The surface this nanobody covers is mostly one face of a helix, along with a neighboring strand and the N-terminal end of the chain. It belongs to a large polyvalent protein-associated domain-containing protein from Eubacteriales, and the sequence here may be just one domain of it. All structures and binding outcomes below are computed, and none comes from an experiment.

Target: MEGMFLPVLSHFQNENIWIASDGKLRYQVSPVTVEKEDGTKEELLIGETWEGPWSREFSEIEAVEEFPMTDDGIEELRAWLILESMDINARPDKSLEENMARREAAIQARKDAENKEEEGN

Starting nanobody: DVQLVESGGGSVQAGGSLRLSCAASGRTSGILIRAWFRQAPGKEREFVVAIVPSSGSTSYADSVKGRFTISVDNAKDTVYLQMNSLKPEDTAVYYCAAIVLDPDTNELYLYWGLGTQVTVSS

Predicted complex (target, then binder):
Amino acid sequence: MEGMFLPVLSHFQNENIWIASDGKLRYQVSPVTVEKEDGTKEELLIGETWEGPWSREFSEIEAVEEFPMTDDGIEELRAWLILESMDINARPDKSLEENMARREAAIQARKDAENKEEEGN
Amino acid sequence: DVQLVESGGGSVQAGGSLRLSCAASGRTSGILIRAWFRQAPGKEREFVVAIVPSSGSTSYADSVKGRFTISVDNAKDTVYLQMNSLKPEDTAVYYCAAIVLDPDTNELYLYWGLGTQVTVSS
């Protein structure tokens, strides 16, 4: 049986990130606090997924979802990650050449995004 | 423990449609994912589609996207697979599956049905 391991709620309440894999799936779960317009704060979990084999900074992020920072939110996040894992792991394996090209493209895309932000200042 | 029973399989001409059902019984409250897999002769079992019953979120294998639709009736603990525009390569035994979280151990378990045959003639 394949399982989707996630740390307990207190891990994220302590502002820790979780980075893991499941076959071809790679994912990161990050705690985030967002201030609303009325001044109240909302604590969220941000899930990000992509197809391996590279780490996040060398990959195109394929899906991003927000979940409440609660026990129920972690279970919703777990279900979402299992669903993403089924999709990504159903894909054919890629060659080294294909994966190197994907890596180079992701690096260039992040450089382009950083330059755009600097120019917008 | 969860029991899964598929129904609705059969034979159909290419371009036709079939609707599969999978009823779950037993301890169904912990089910996180309902899914369909299939196994053609001489091939490994492959993913077809999954749904998160609580949110309605779905994921489809590329080979069936746009032709197959999964849905769930939570009141009956039943999932359906509507298969349209069927092709001979869709011929397989279709298995429903469920992923269940055991709240006591926080472990995931995968349960399988016995399967239903789908045959698509050219």

Numbering runs sequentially along each chain, without an antibody scheme. Every mutation is in the binder, and each variant is built on and compared with the working design, meaning the best one so far.

We begin with S57L in CDR2, where the serine only grazes target L83. This mutation improves predicted affinity. The leucine lies against target E65, F67 and W80, so the likely reason is that it reaches an aromatic patch that serine is too short and polar to use. Elsewhere, binder F37, F47 and A50 gain contacts with the helix, while I99 and L108 give up some of theirs. S57L joins the working design.

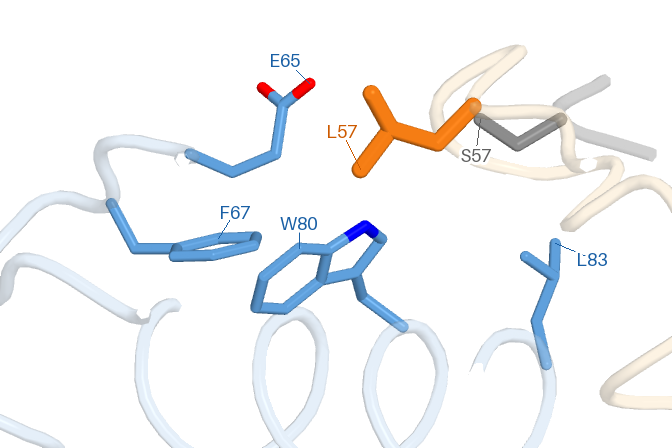
S57L beside target E65, F67, W80 and L83, with the old side chain gray, the new one orange and the target's residues blue. Only one of the repeated predictions is pictured each time, with dashes for its possible hydrogen bonds; the text follows the consensus of the predictions, so the two can differ.

Next is P103K, at a CDR3 proline with no steady target contact. In summary, it is a predicted setback. The lysine forms a salt bridge with target E75, but binder A50 loses target L83 and binder S59 loses target D87. An exposed charge pair may be worth little, and removing proline may loosen the loop. The proline stays.

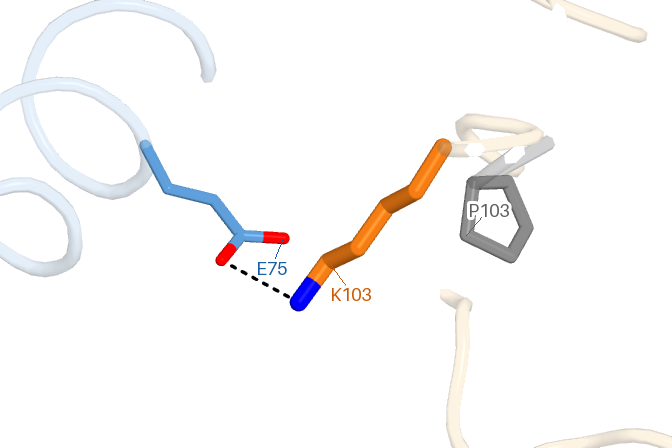
P103K and target E75, with the old binder laid onto the new pose.

The binder is then changed by V52I + L101I. In CDR2, V52 rests on target A79 and L83, while L101 in CDR3 has no steady partner. What follows is enhanced binding in the model. I52 keeps both contacts and adds target W80, I101 still has no steady contact, and binder S54 loses its hydrogen bond to target E76. An extra carbon filling space beside the tryptophan is a plausible explanation, though neither mutation is tested alone. Both are carried forward.

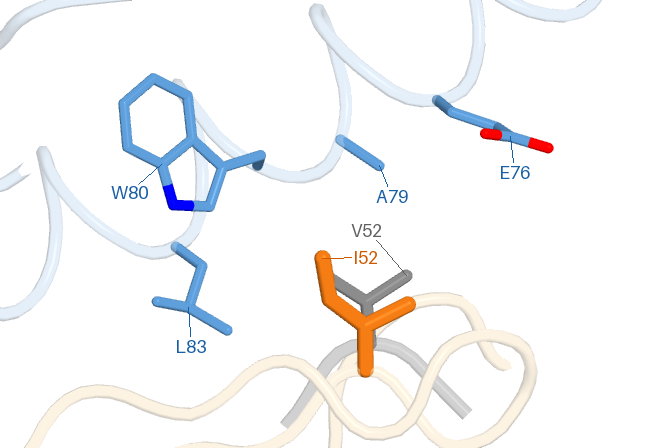
V52I among target E76, A79, W80 and L83.

P103K comes up again on this new background, where the proline still has no steady target contact. The variant is one to drop, as it is predicted to bind worse. This time the lysine finds no lasting partner either. The contacts don't explain the loss, though a less rigid loop remains a possibility.

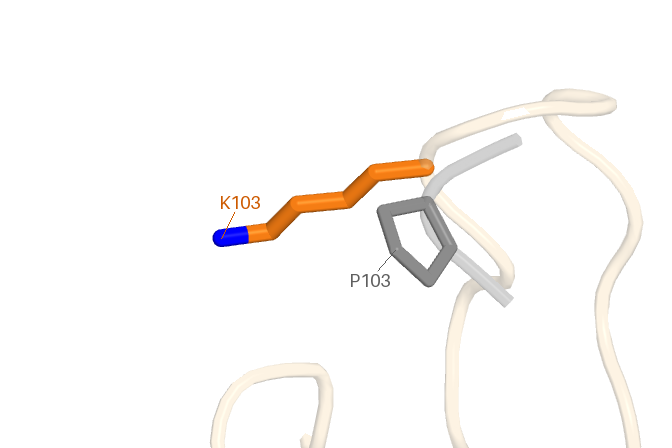
P103K, with no target residue close enough to be drawn.

A50V + L110V changes a CDR2 alanine that sits against target L83 and a CDR3 leucine that touches target M1. The pair greatly weakens predicted affinity. V50 contacts target L83 and M86, and V110 retains M1. However, binder I33 shifts off target L83 and M86 toward A79, and binder L57 loses target F67. The branched valine at 50 may crowd a snug spot and displace its neighbors, although L110V could share the blame. Neither is kept.

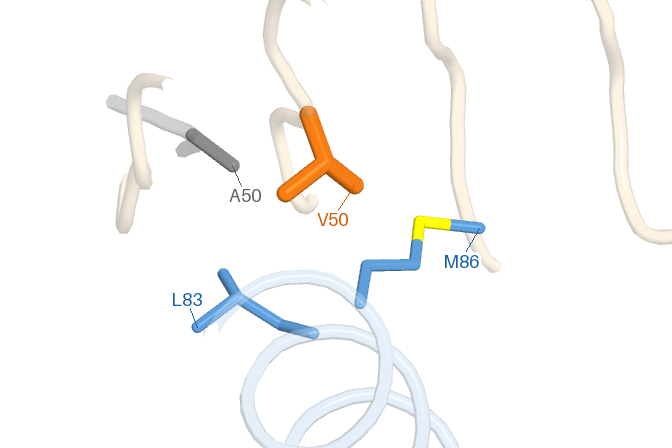
A50V next to target L83 and M86.

In L32K + L110E, the CDR1 leucine starts out against target A79 and the CDR3 leucine against target M1. The computed result is an improvement. K32 has no steady contact, while E110 still lies against M1. Binder I101 now settles onto target A79 and I82, and binder N106 gains a backbone-to-backbone hydrogen bond with target G3, although binder I99 loses M1. Neither new charge forms a salt bridge with the target, so the benefit may come indirectly from CDR3 seating better. Both mutations enter the working design.

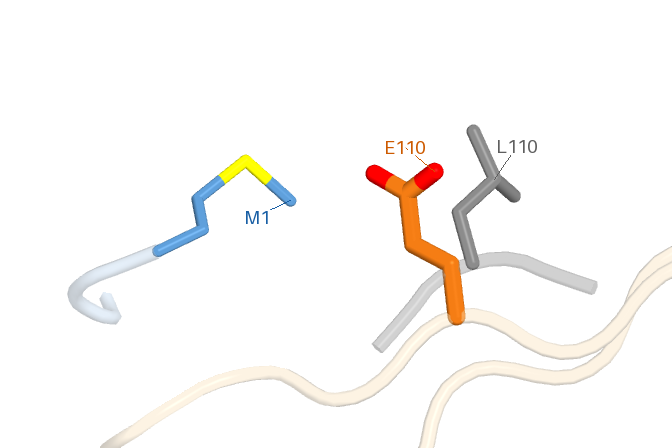
L110E alongside target M1.

S54K + E110I replaces a CDR2 serine, which at this stage hydrogen bonds to target E76, and the glutamate touching target M1. The model shows no net effect on binding. K54 lies against E76 and forms a salt bridge with it, I110 has no steady contact, and binder I33 loses target M86. The new charge pair may be an even trade for the hydrogen bond, or gains and losses may cancel. The working design is unchanged.

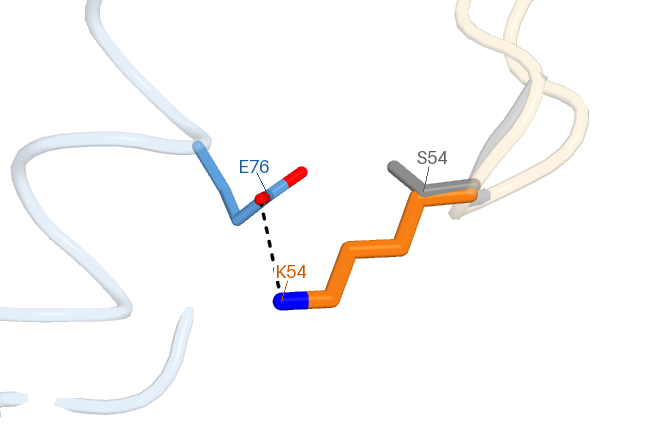
S54K facing target E76.

L108T alters a CDR3 leucine that touches target M1, G3 and I82 and makes a backbone-to-backbone hydrogen bond with M1. This variant brings no predicted gain or loss and is not adopted. Threonine gives up the packing but preserves the hydrogen bond. That suggests the leucine side chain adds little, and that the backbone may matter more here.

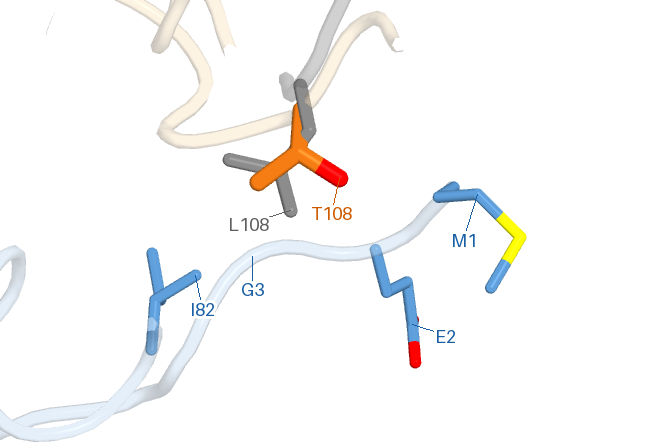
L108T near target M1, E2, G3 and I82.

R34M + P103K combines changes in CDR1 and CDR3, at residues that both lack steady target contacts. Predicted affinity stays about where it is. M34 has no steady partner, and K103 rests against target E75 without a salt bridge. Binder N106 gains packing with target G3 and a hydrogen bond to the backbone of target M4. Since P103K alone fares worse on earlier backgrounds, either R34M or the intervening mutations may offset its cost. The pair is set aside.

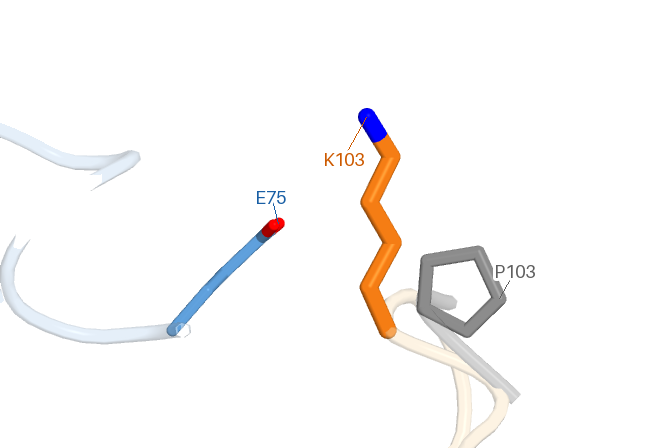
P103K in relation to target E75.

I33M changes a CDR1 isoleucine that sits on target I82, L83 and M86, in the middle of the helix face. It amounts to a setback for modelled binding. Methionine keeps I82 and L83 but swaps M86 for A79. Binder K32 also picks up A79, while framework F37 loses M86. The compact, branched isoleucine probably fits better than a long, flexible chain, so being hydrophobic is not enough. I33 remains.

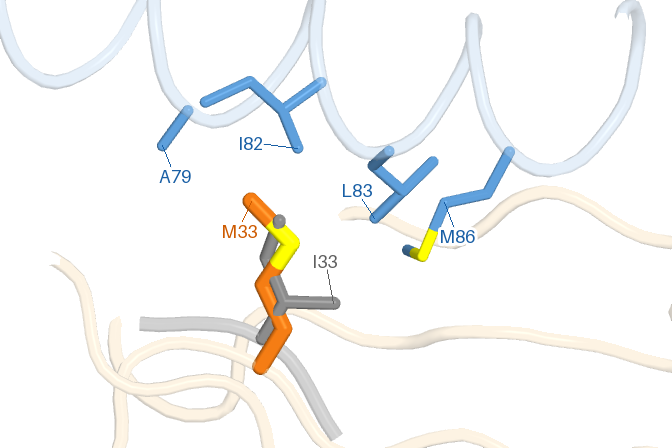
I33M against target A79, I82, L83 and M86.

The binder is next changed by L57R + N106G. L57 covers target E65, F67 and W80, while N106 in CDR3 lies against target R78, hydrogen bonds to it, and pairs its backbone with target G3. Binding is predicted to suffer. R57 keeps F67 and W80, forms a salt bridge with E65 and hydrogen bonds to the backbone of target E66. G106, though, only brushes G3. Binder L108 also loses its backbone bond to target M1, and binder S59 its packing on target D87. Losing the CDR3 anchor may outweigh the new polar contacts, and the pair is rejected.

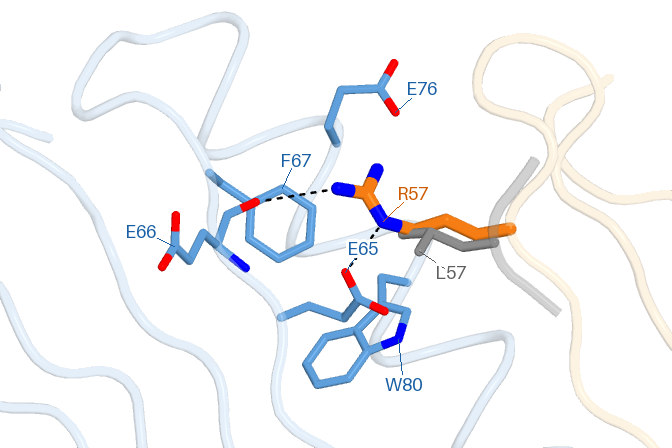
L57R with target E65, E66, F67, E76 and W80.

L57K + N106G replaces the same leucine on the aromatic patch and the same asparagine tied to target G3 and R78. This variant is dropped for weaker predicted binding. K57 retains the leucine's partners and adds a salt bridge with target E65, while G106 has no steady contact. Because both variants include N106G, we can't separate the cost of that glycine from the cost of a charge at 57.

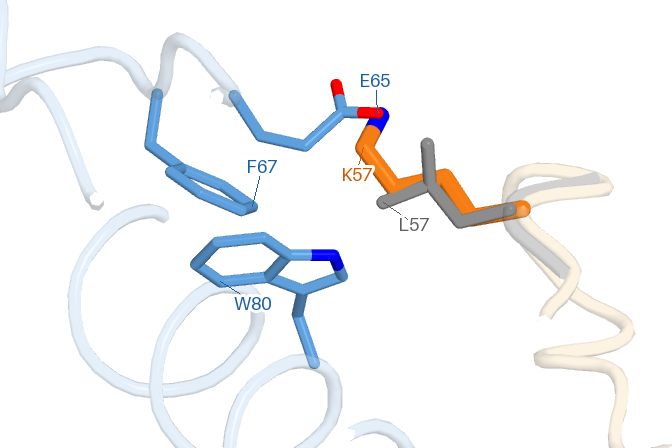
L57K beside target E65, F67 and W80.

Now take S59N + I101M. In CDR2, S59 touches target L83 and D87 and hydrogen bonds to D87, while I101 sits on target A79 and I82. The pair leaves expected affinity essentially as it is. N59 keeps the serine's contacts and adds packing and a hydrogen bond with target E84. M101 moves off its patch to target R78, and framework F47 loses target A90. A polar gain may be balancing a loss of hydrophobic packing. Neither mutation is carried forward.

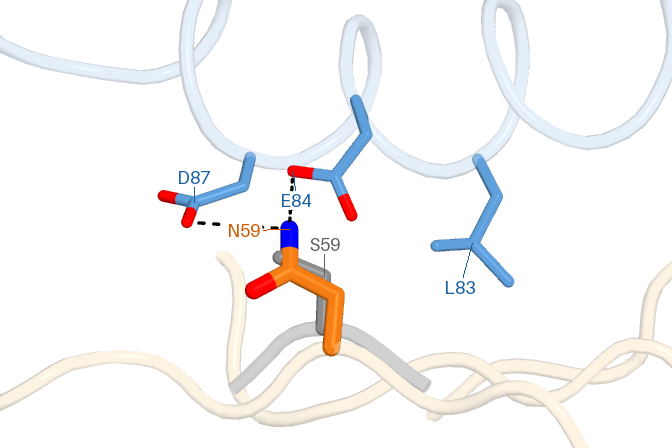
S59N next to target L83, E84 and D87.

S54L + L57R changes the serine bonded to target E76 and the leucine on target E65, F67 and W80. The prediction comes out as a setback. L54 has no steady contact, while R57 keeps the packing and again makes the E65 salt bridge and the bond to the E66 backbone. With N106 intact this time, suspicion grows that a charge partly buried against aromatic rings is costly, although the lost E76 hydrogen bond could also be responsible. Both are discarded.

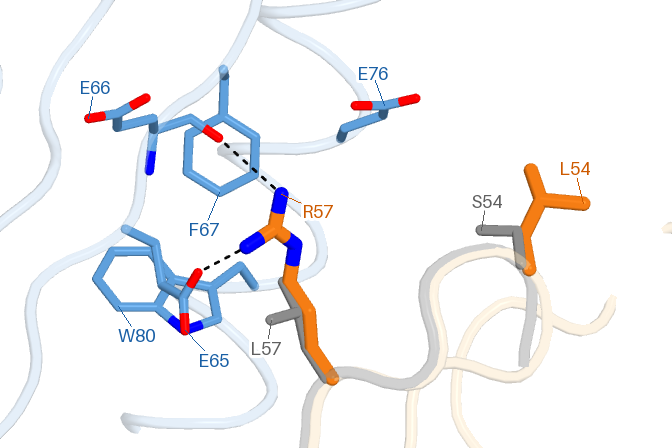
L57R + S54L with target E65, E66, F67, E76 and W80.

With I52F + T58I, the changes fall on the isoleucine nestled among target A79, W80 and L83, and on a CDR2 threonine that just skims target L83 and E84. What follows is a large impairment in predicted binding. The model no longer places the binder with confidence, so there are no new contacts to interpret. A phenyl ring may be too bulky for the space at 52, but T58I cannot be cleared. The working design stands.

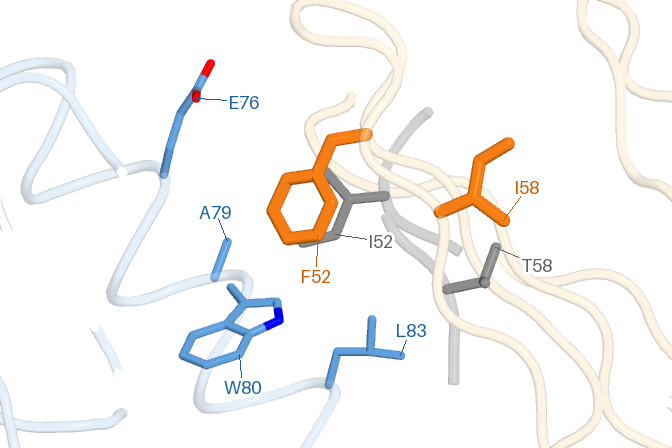
I52F + T58I with target E76, A79, W80 and L83.

T58W + E107N involves that same threonine skimming target L83 and E84, and a CDR3 glutamate in only marginal contact with target M1, E2 and G3. The variant shows no predicted gain or loss and is not kept. W58 hardly reaches L83 and E84, N107 only grazes M1, and binder S59 loses its packing on L83. Both side chains probably point mostly away from the target, which would explain why even tryptophan is tolerated at 58.

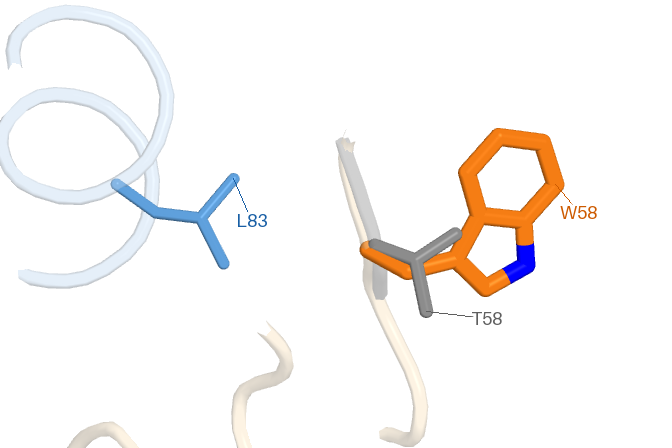
T58W near target L83.

The best design overall carries L32K + V52I + S57L + L101I + L110E. It is predicted to bind far better than the starting nanobody, with a confidently modelled interface.

Final nanobody: DVQLVESGGGSVQAGGSLRLSCAASGRTSGIKIRAWFRQAPGKEREFVVAIIPSSGLTSYADSVKGRFTISVDNAKDTVYLQMNSLKPEDTAVYYCAAIVIDPDTNELYEYWGLGTQVTVSS

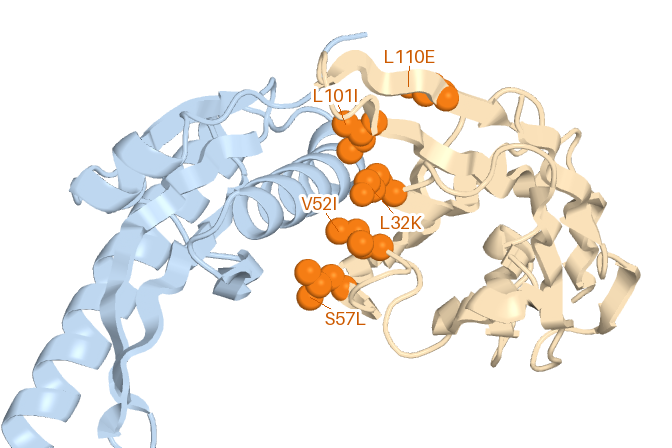
The whole final complex, with the target pale blue, the binder pale orange and the side chains that differ from the start as orange spheres.

For this target, the predictions favor well-fitted hydrophobic side chains over the helix face formed by its A79, W80, I82, L83 and M86. On the binder, that means isoleucine at 33, 52 and 101 and a small alanine at 50, supported by framework F37 and F47 and by I99 around target M86. Leucine at binder position 57 extends this cover to target F67 and W80, and it is the only gain traced to a single mutation.

Around the rim, the modelled interface uses small polar residues: binder S54 to target E76, S59 to D87, and N106 to R78. The backbones of binder N106 and L108 hold the target's N-terminus, while positions 58, 107 and 108 appear tolerant of other side chains.

The predictions argue against methionine at 33 and against replacing P103 with lysine. More tentatively, since these come paired with other mutations, they disfavor extra bulk at 50 or 52, a positive charge at 57 and glycine at 106. The target's glutamates make added lysines and arginines tempting, but no variant that forms a new salt bridge with them improves predicted binding.